# Side-chain preferences of a minibinder against a Burkholderiaceae host attachment protein

The target is a host attachment protein from Burkholderiaceae, and the sequence used here may represent a single domain of it.

Target sequence: MTTISWVVVADGNRARIFETNGLKLDLREIEGFTDPQARTRDPSLRNGEPGQNAMPAQNSPDDTARDQFARMLVDYLDKGRLQQRFTRLRLAIEPRFLGLVRRHMTEETRKLVFDEISGDISKMAPKDIQRHLEQHG

The binder is a helical miniprotein of 71 residues.

Starting sequence: MSLIERLILRAMRKVAKMGYDLTDEEFAEIAFKNAEYAISQNELDGEITEEELKEVVKERAKEFREWLARQ

Folding the sequences together gives this model.
């Protein structure tokens, strides 16, 4: 049986996608994303902004950017599913960002998720990610 | 309990902890995929066929979900 798995390693600032053939943990990084709006996530640098009505109560730029990044990631996964590039999905996503990713997932893509890995491993080198998954898989 | 049985139980516990709102059929399918992976990582895929594993997981998932409902 031939099984192509994708492993998504992500937080709110970056996402990396690895592919493995069958049930092996021989990870190959196939894609990487960085949220281009990471610098806008420090609104304290805007001390002294003008206007007495500068209170956008409905949309924090930080929350909007993370949500848009989650949507972009999910759209990429949906395209991969439709192109039959993987049949199983493993998520190693930082918990806050995982909530945003789950919100955007279609039922069809969600059904391919067979495992969710605890921990924020998005900053690890690929060999350290491999070792972590071997120990926690 | 055999090692394969322990891996199946572990798989079902993991799927339950993910917290998705799943039908019994969906739960069993995901638990099967998780268990199949764990069996491969423990080099036990020669001990059980895919078809045997599906049937065991389907039965054990039903028992597990009934047990959870009584807790």
């Amino acid at each position: 049986m031939t099984t192509i798995s994708w492993v998504v390693v992500a937080d709110g600032n970056r996402a990396r996608i690895f592919e493995t053939n069958g049930l092996k943990l021989d990870l190959r990084e196939i894609e990487g994303f960085t949220d281009p709006q990471a610098r806008t996530r420090d609104p304290s640098l805007r001390n002294g902004e003008p206007g007495q009505n500068a209170m956008p109560a409905q949309n924090s730029p930080d929350d909007t950017a993370r949500d848009q990044f989650a949507r972009m990631l999910v759209d990429y996964l949906d395209k991969g599913r439709l192109q039959q590039r993987f049949t199983r999905l493993r998520l190693a996503i930082e918990p806050r960002f995982l909530g945003l990713v789950r919100r955007h997932m279609t039922e069809e893509t969600r059904k391919l998720v067979f495992d969710e890995i605890s921990g924020d491993i998005s900053k690890m080198a690929p060999k350290d990610i491999q070792r972590h998954l071997e120990q926690h898989g | 309990m055999s090692l394969i049985e322990r891996l199946i139980l572990r798989a079902m516990r993991k799927v339950a902890k993910m917290g998705y709102d799943l039908t019994d059929e969906e739960f069993a399918e995901i638990a099967f995929k998780n268990a199949e992976y764990a069996i491969s990582q423990n080099e036990l895929d020669g001990e059980i066929t895919e078809e045997e594993l599906k049937e065991v997981v389907k039965e054990r998932a039903k028992e597990f979900r009934e047990w959870l409902a009584r807790q």

The site on the target combines hydrophobic and charged surfaces. Loop residues Leu23, Leu25 and Phe114 lie alongside strand residues Arg88, Arg90, Asp115 and Glu116, while helical segments contribute Arg102, Glu107, Arg110 and Lys111. The starting binder meets this surface mainly through its second helix, assisted by the first helix and the connecting loop. All structures and effects on binding described here come from computational prediction, not from experiment.

## Design 1: S40L

S40L, in the binder's second helix, is predicted to diminish binding. Ser40 rests against target Leu23, which might seem a natural partner for leucine, yet the substituted binder cannot be placed reliably on the target. There may be too little room for a larger side chain.

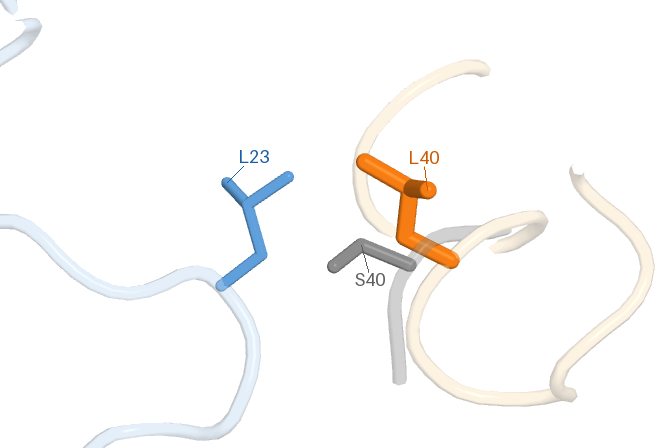
S40L beside target Leu23, with the old side chain in gray, the new one in orange and the target in blue. In every panel, a dashed line is a polar contact in that particular model; only those that persist from model to model count as bonds in the text.

## Design 2: L22V

The loop substitution L22V is expected to give a much weaker binder. Leu22 only grazes target Arg110, so direct contact does not explain why the valine variant has no dependable docking position. A β-branched residue may disturb the shape of the binder's loop.

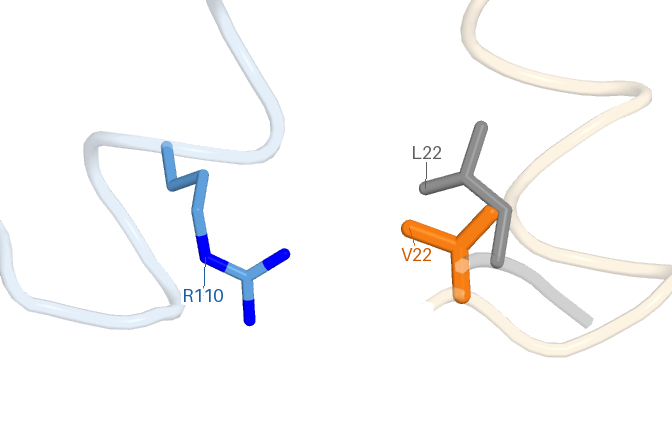
L22V shown with target Arg110.

## Design 3: E36D

With E36D, the modelled interface deteriorates. Glu36, on the second helix, lies against target Leu23 and forms a salt bridge with target Arg88. Aspartate keeps the charge but leaves the binder's placement uncertain, perhaps because it is too short to serve both partners.

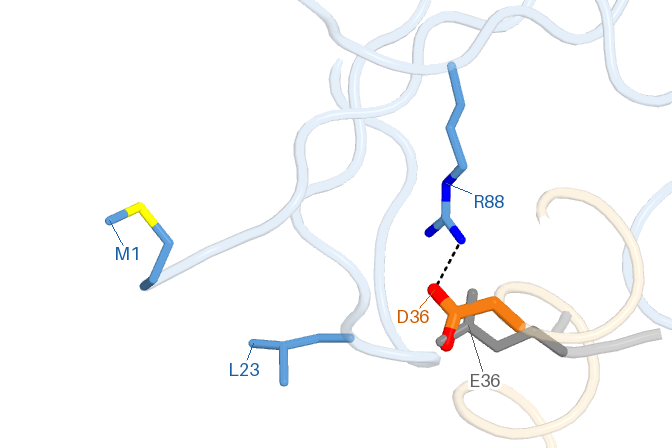
E36D with target Met1, Leu23 and Arg88.

## Design 4: I30K

I30K, also on the second helix, is predicted to boost binding. Isoleucine contacts target Phe114, whereas lysine donates hydrogen bonds to the target backbone at Arg110 and Val113. Its flexible chain plausibly delivers an amino group to exposed carbonyl oxygens. This appears to outweigh the loss of binder Tyr20's hydrogen bond to target Arg102 and binder Glu26's salt bridge to target Lys111. I30K is carried forward.

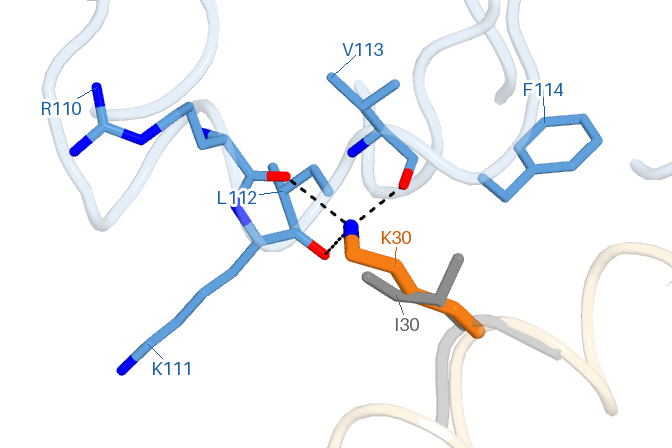
I30K with the target segment from Arg110 to Phe114.

## Design 5: K30R

Exchanging the new lysine for arginine, K30R, is predicted to be very harmful. Where lysine bonds to the backbone of target Arg110 and Val113, arginine yields no trustworthy arrangement of the complex. Positive charge alone seems insufficient, and the broad guanidinium group may not fit.

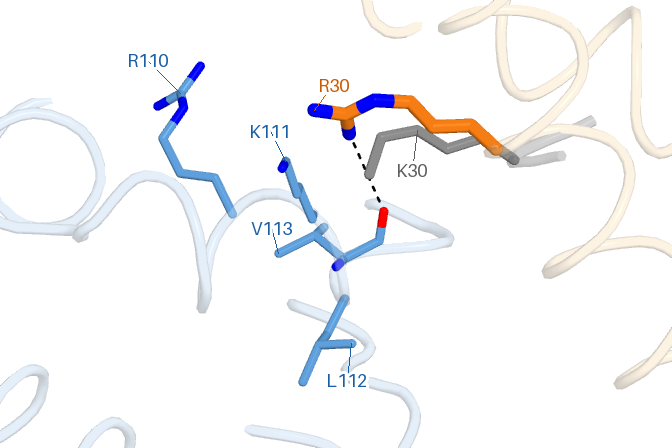
K30R with target Arg110, Lys111, Leu112 and Val113.

## Design 6: K33D

The K33D design is expected to be a weaker binder than the best design so far. Both side chains extend from the second helix to target Arg88 and Phe114, and aspartate adds a salt bridge to that arginine. Among other shifts, however, binder Lys30 loses its hydrogen bond to the target Arg110 backbone. The new ion pair may not repay this loss and the cost of desolvating a carboxylate.

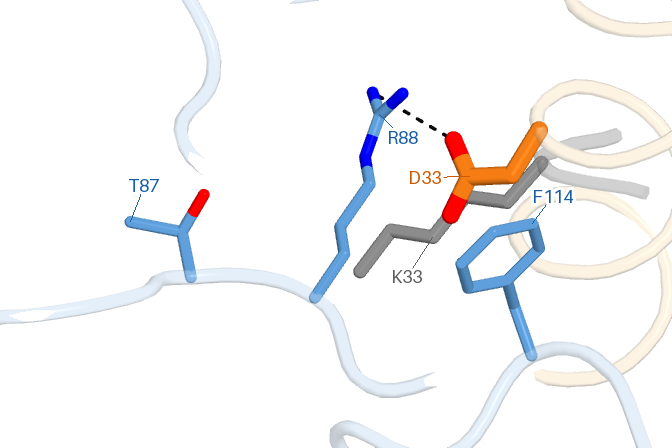
K33D near target Thr87, Arg88 and Phe114.

## Design 7: E36W

E36W is predicted to be harmful. Tryptophan gives up glutamate's contact with target Leu23 and its salt bridge to target Arg88, merely brushing the latter. Together with E36D, this suggests that the position needs both negative charge and reach.

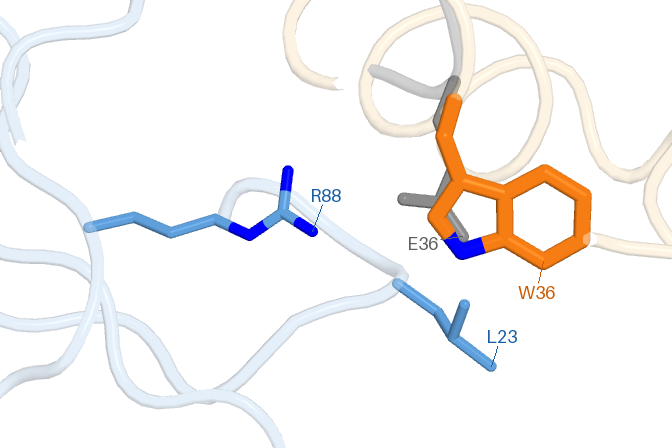
E36W alongside target Leu23 and Arg88.

## Design 8: Q41E

The modelled interface deteriorates with Q41E, further along the second helix. Glutamine leans on target Leu25, while glutamate contacts target Lys24 and makes a main-chain hydrogen bond with target Gly22. Binder Ser40 meanwhile loses contact with target Leu23, so the charged residue may draw this end of the helix into a less favorable position.

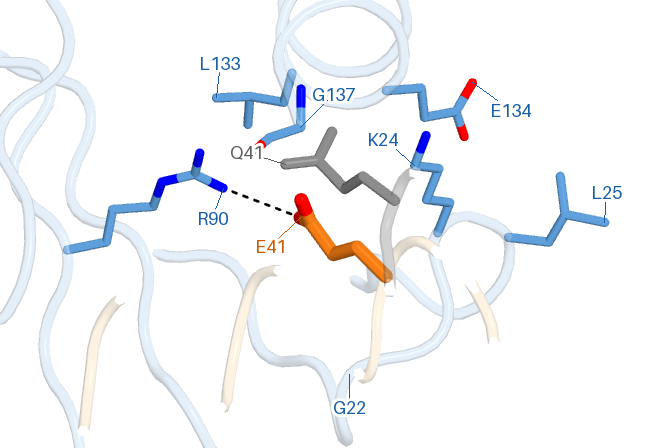
Q41E among target residues including Gly22, Lys24 and Leu25.

## Design 9: Q41N

At the same position, Q41N is predicted to be helpful. The shorter amide leaves target Leu25 and makes only glancing contact with target Glu134 and Gly137. Binder Tyr37 switches its hydrogen bond from target Arg90 to target Ser5 and gains contact with target Arg88. The benefit may therefore come indirectly, from how the helix settles. Q41N joins I30K in the best design so far.

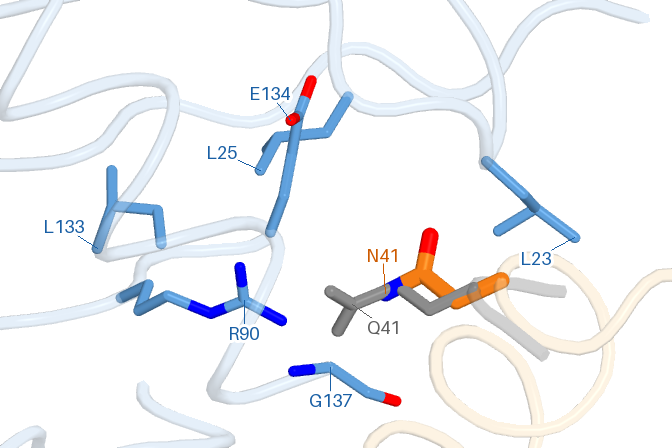
Q41N among target residues including Leu25, Arg90, Glu134 and Gly137.

## Design 10: K33W

With K33W, the modelled interface improves. Tryptophan retains the contacts with target Arg88 and Phe114 and also reaches target Leu112. A neutral side chain plausibly suits this mixed patch better than a positive charge beside an arginine.

Binder Lys30 and Asn34 now also lie against target Phe114, and binder Tyr20 against target Val113, although hydrogen bonds to target Ser5, Asp115 and the Arg110 backbone are lost. The best design so far becomes I30K/K33W/Q41N.

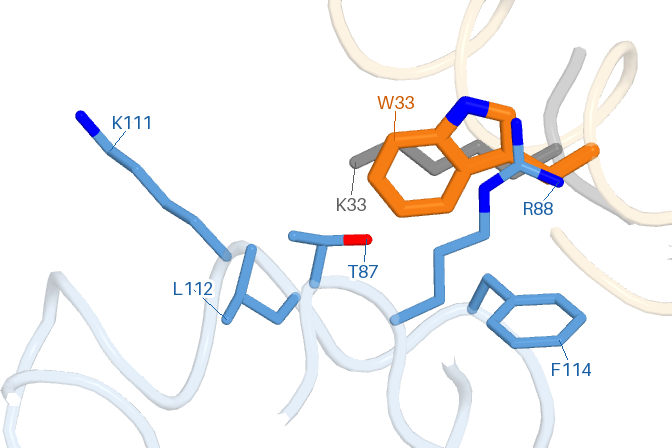
K33W with target Thr87, Arg88, Lys111, Leu112 and Phe114.

## Design 11: E26N

E26N, early in the second helix, is predicted to diminish binding. Glutamate sits near the like charge of target Glu107, and asparagine removes that apparent repulsion while only skimming target Lys111. Binder Lys30 regains its bond to the target Arg110 backbone, but binder Tyr37 loses contact with target Arg90. These mixed changes do not clearly explain the result.

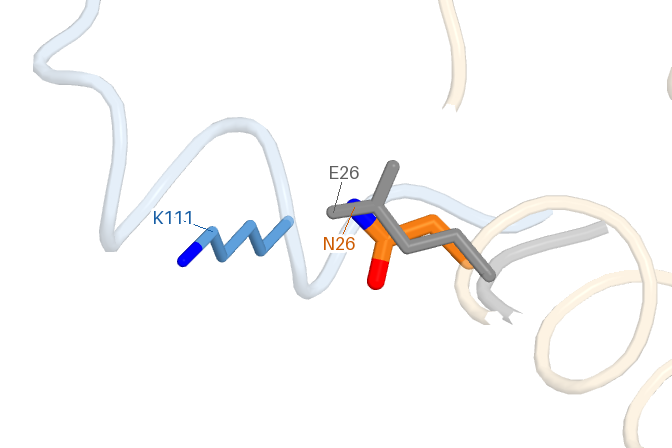
E26N next to target Lys111.

## Design 12: S40R

A much weaker binder is expected from S40R. Arginine replaces serine's contact with target Leu23 with a hydrogen bond to the target Gly22 backbone. Binder Glu36 and Tyr37 both separate from target Leu23, and the tyrosine also leaves target Arg88. As with leucine, added bulk may keep the helix from approaching closely.

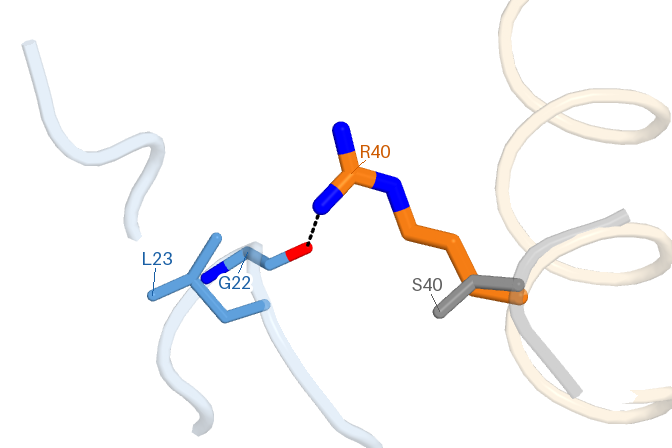
S40R with target Gly22 and Leu23.

## Design 13: W33T

W33T is predicted to be harmless but brings no clear gain, so Trp33 stays. Threonine still meets target Arg88 and Phe114, though not Leu112. Binder Glu36 loses its salt bridge, while binder Tyr37 gains hydrogen bonds to target Ser5 and the Gly22 backbone, which may compensate. Across the residues tried at position 33, neutrality appears to matter more than size.

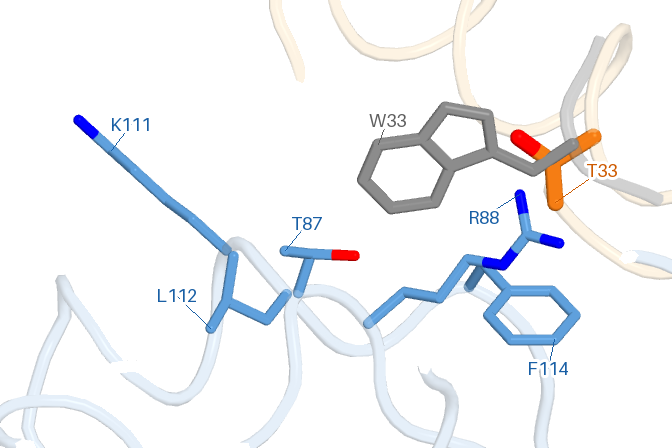
W33T with target Thr87, Arg88, Lys111, Leu112 and Phe114.

## Design 14: Y20E

Predicted binding is essentially unchanged by the loop substitution Y20E. Tyrosine spreads across target Arg102, Arg110, Val113 and Glu116, hydrogen bonding to the last. Glutamate instead forms a salt bridge with target Arg110, at the price of lying near the negative charge of target Glu116. The two arrangements seem to balance, and Tyr20 is retained.

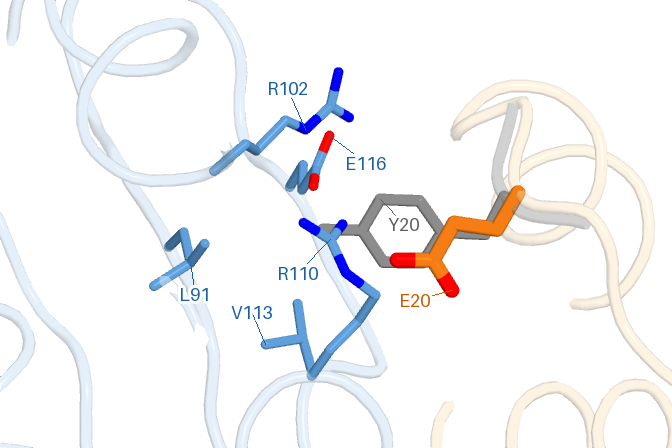
Y20E with target Leu91, Arg102, Arg110, Val113 and Glu116.

## Design 15: M18S

The modelled interface deteriorates sharply with M18S, in the first helix. Methionine covers target Phe114, Asp115 and Glu116, whereas serine offers only a hydrogen bond from its backbone to target Arg102. New contacts from binder Lys14 and Tyr20 apparently cannot replace the surface buried by the long nonpolar side chain.

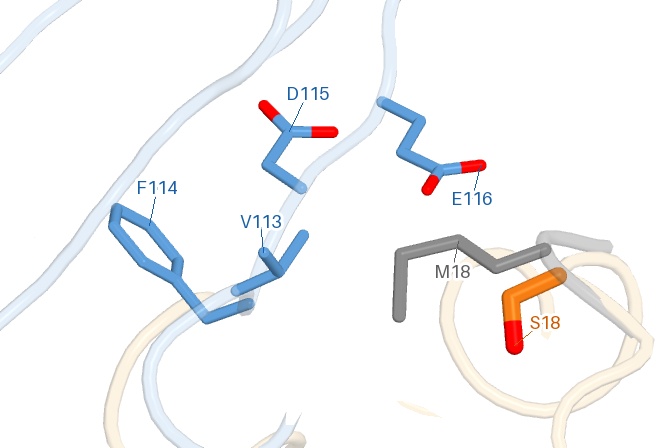
M18S with the target segment from Val113 to Glu116.

## Design 16: N41L

N41L is predicted to diminish binding greatly. In the best design so far, Asn41 now rests against target Glu134 and hydrogen bonds to its backbone. Leucine keeps the contact but cannot make that bond, and binder Tyr37 shifts from target Arg88 and Phe114 toward target Leu25 and Gly137. With glutamine and glutamate also considered, a short, neutral, polar residue seems preferred.

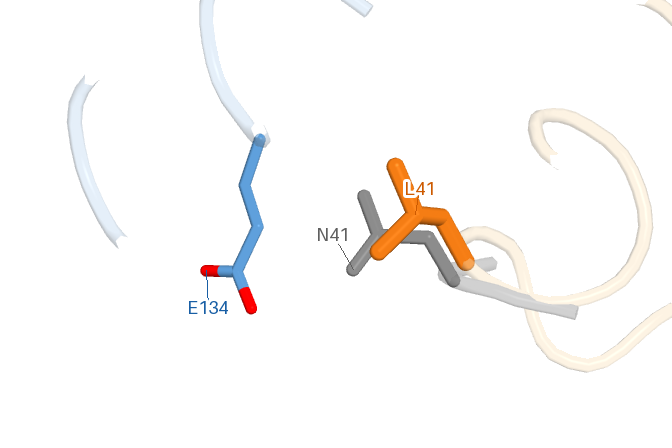
N41L beside target Glu134.

## Design 17: K30W

The K30W design is expected to be a far weaker binder. Lys30 at this stage bonds to the backbone of target Lys111 and Val113 and lies along target Val113 and Phe114. With tryptophan, the binder has no reliable placement. As with arginine, a broad, flat group probably cannot reproduce lysine's fit.

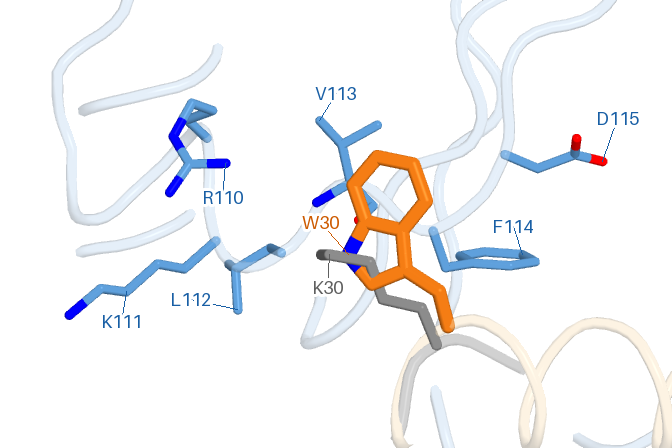
K30W with the target segment from Arg110 to Asp115.

## Design 18: V15S

V15S, in the first helix, is predicted to be harmful. Valine has only marginal contact with target Phe114, and serine has no consistent target contact. So small a difference explains little, but valine may help hold the binder's own helices together.

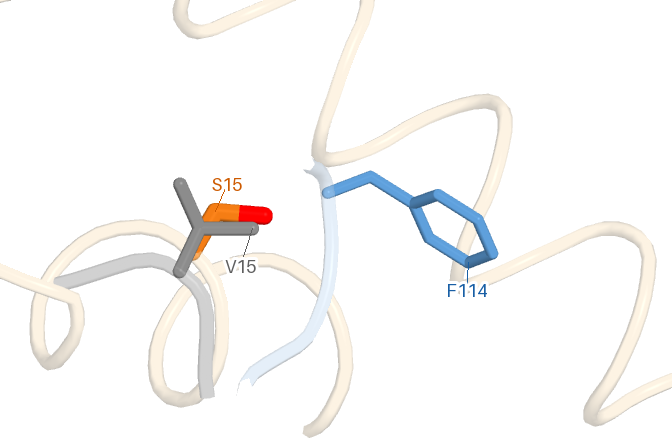
V15S near target Phe114.

## The resulting design and what the target favors

The best design overall is I30K/K33W/Q41N, reached in design 10, and it is expected to be a much stronger binder than the starting design. Its interface is modelled with confidence.

Final sequence: MSLIERLILRAMRKVAKMGYDLTDEEFAEKAFWNAEYAISNNELDGEITEEELKEVVKERAKEFREWLARQ

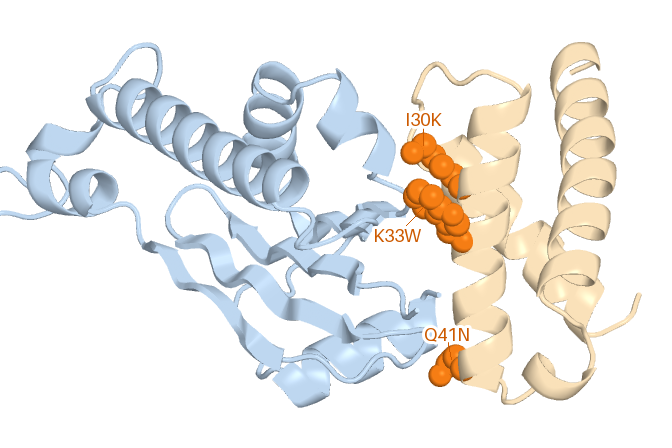
The whole final complex, with the target in pale blue, the binder in pale orange and the I30K/K33W/Q41N side chains as orange spheres.

The predictions favor a binder that surrounds target Phe114, here using Met18, Lys30, Trp33, Asn34 and Tyr37, and that hydrogen bonds to the target's exposed backbone. Among the residues tried, they prefer a long nonpolar side chain at binder position 18, lysine at 30, an uncharged residue at 33, glutamate at 36, a small residue at 40 and asparagine at 41. Position 20 accepts either tyrosine or glutamate. Binder Asn34, Tyr37 and Lys14, which pairs with target Asp115, are never varied, so their importance is inferred from contacts alone.

The predictions disfavor broad side chains at binder position 30, bulk at 40, shortening at 18 or 36, and acidic residues at 33 or 41. They also favor keeping binder Val15, Leu22 and Glu26, even though these residues show little favorable contact with the target.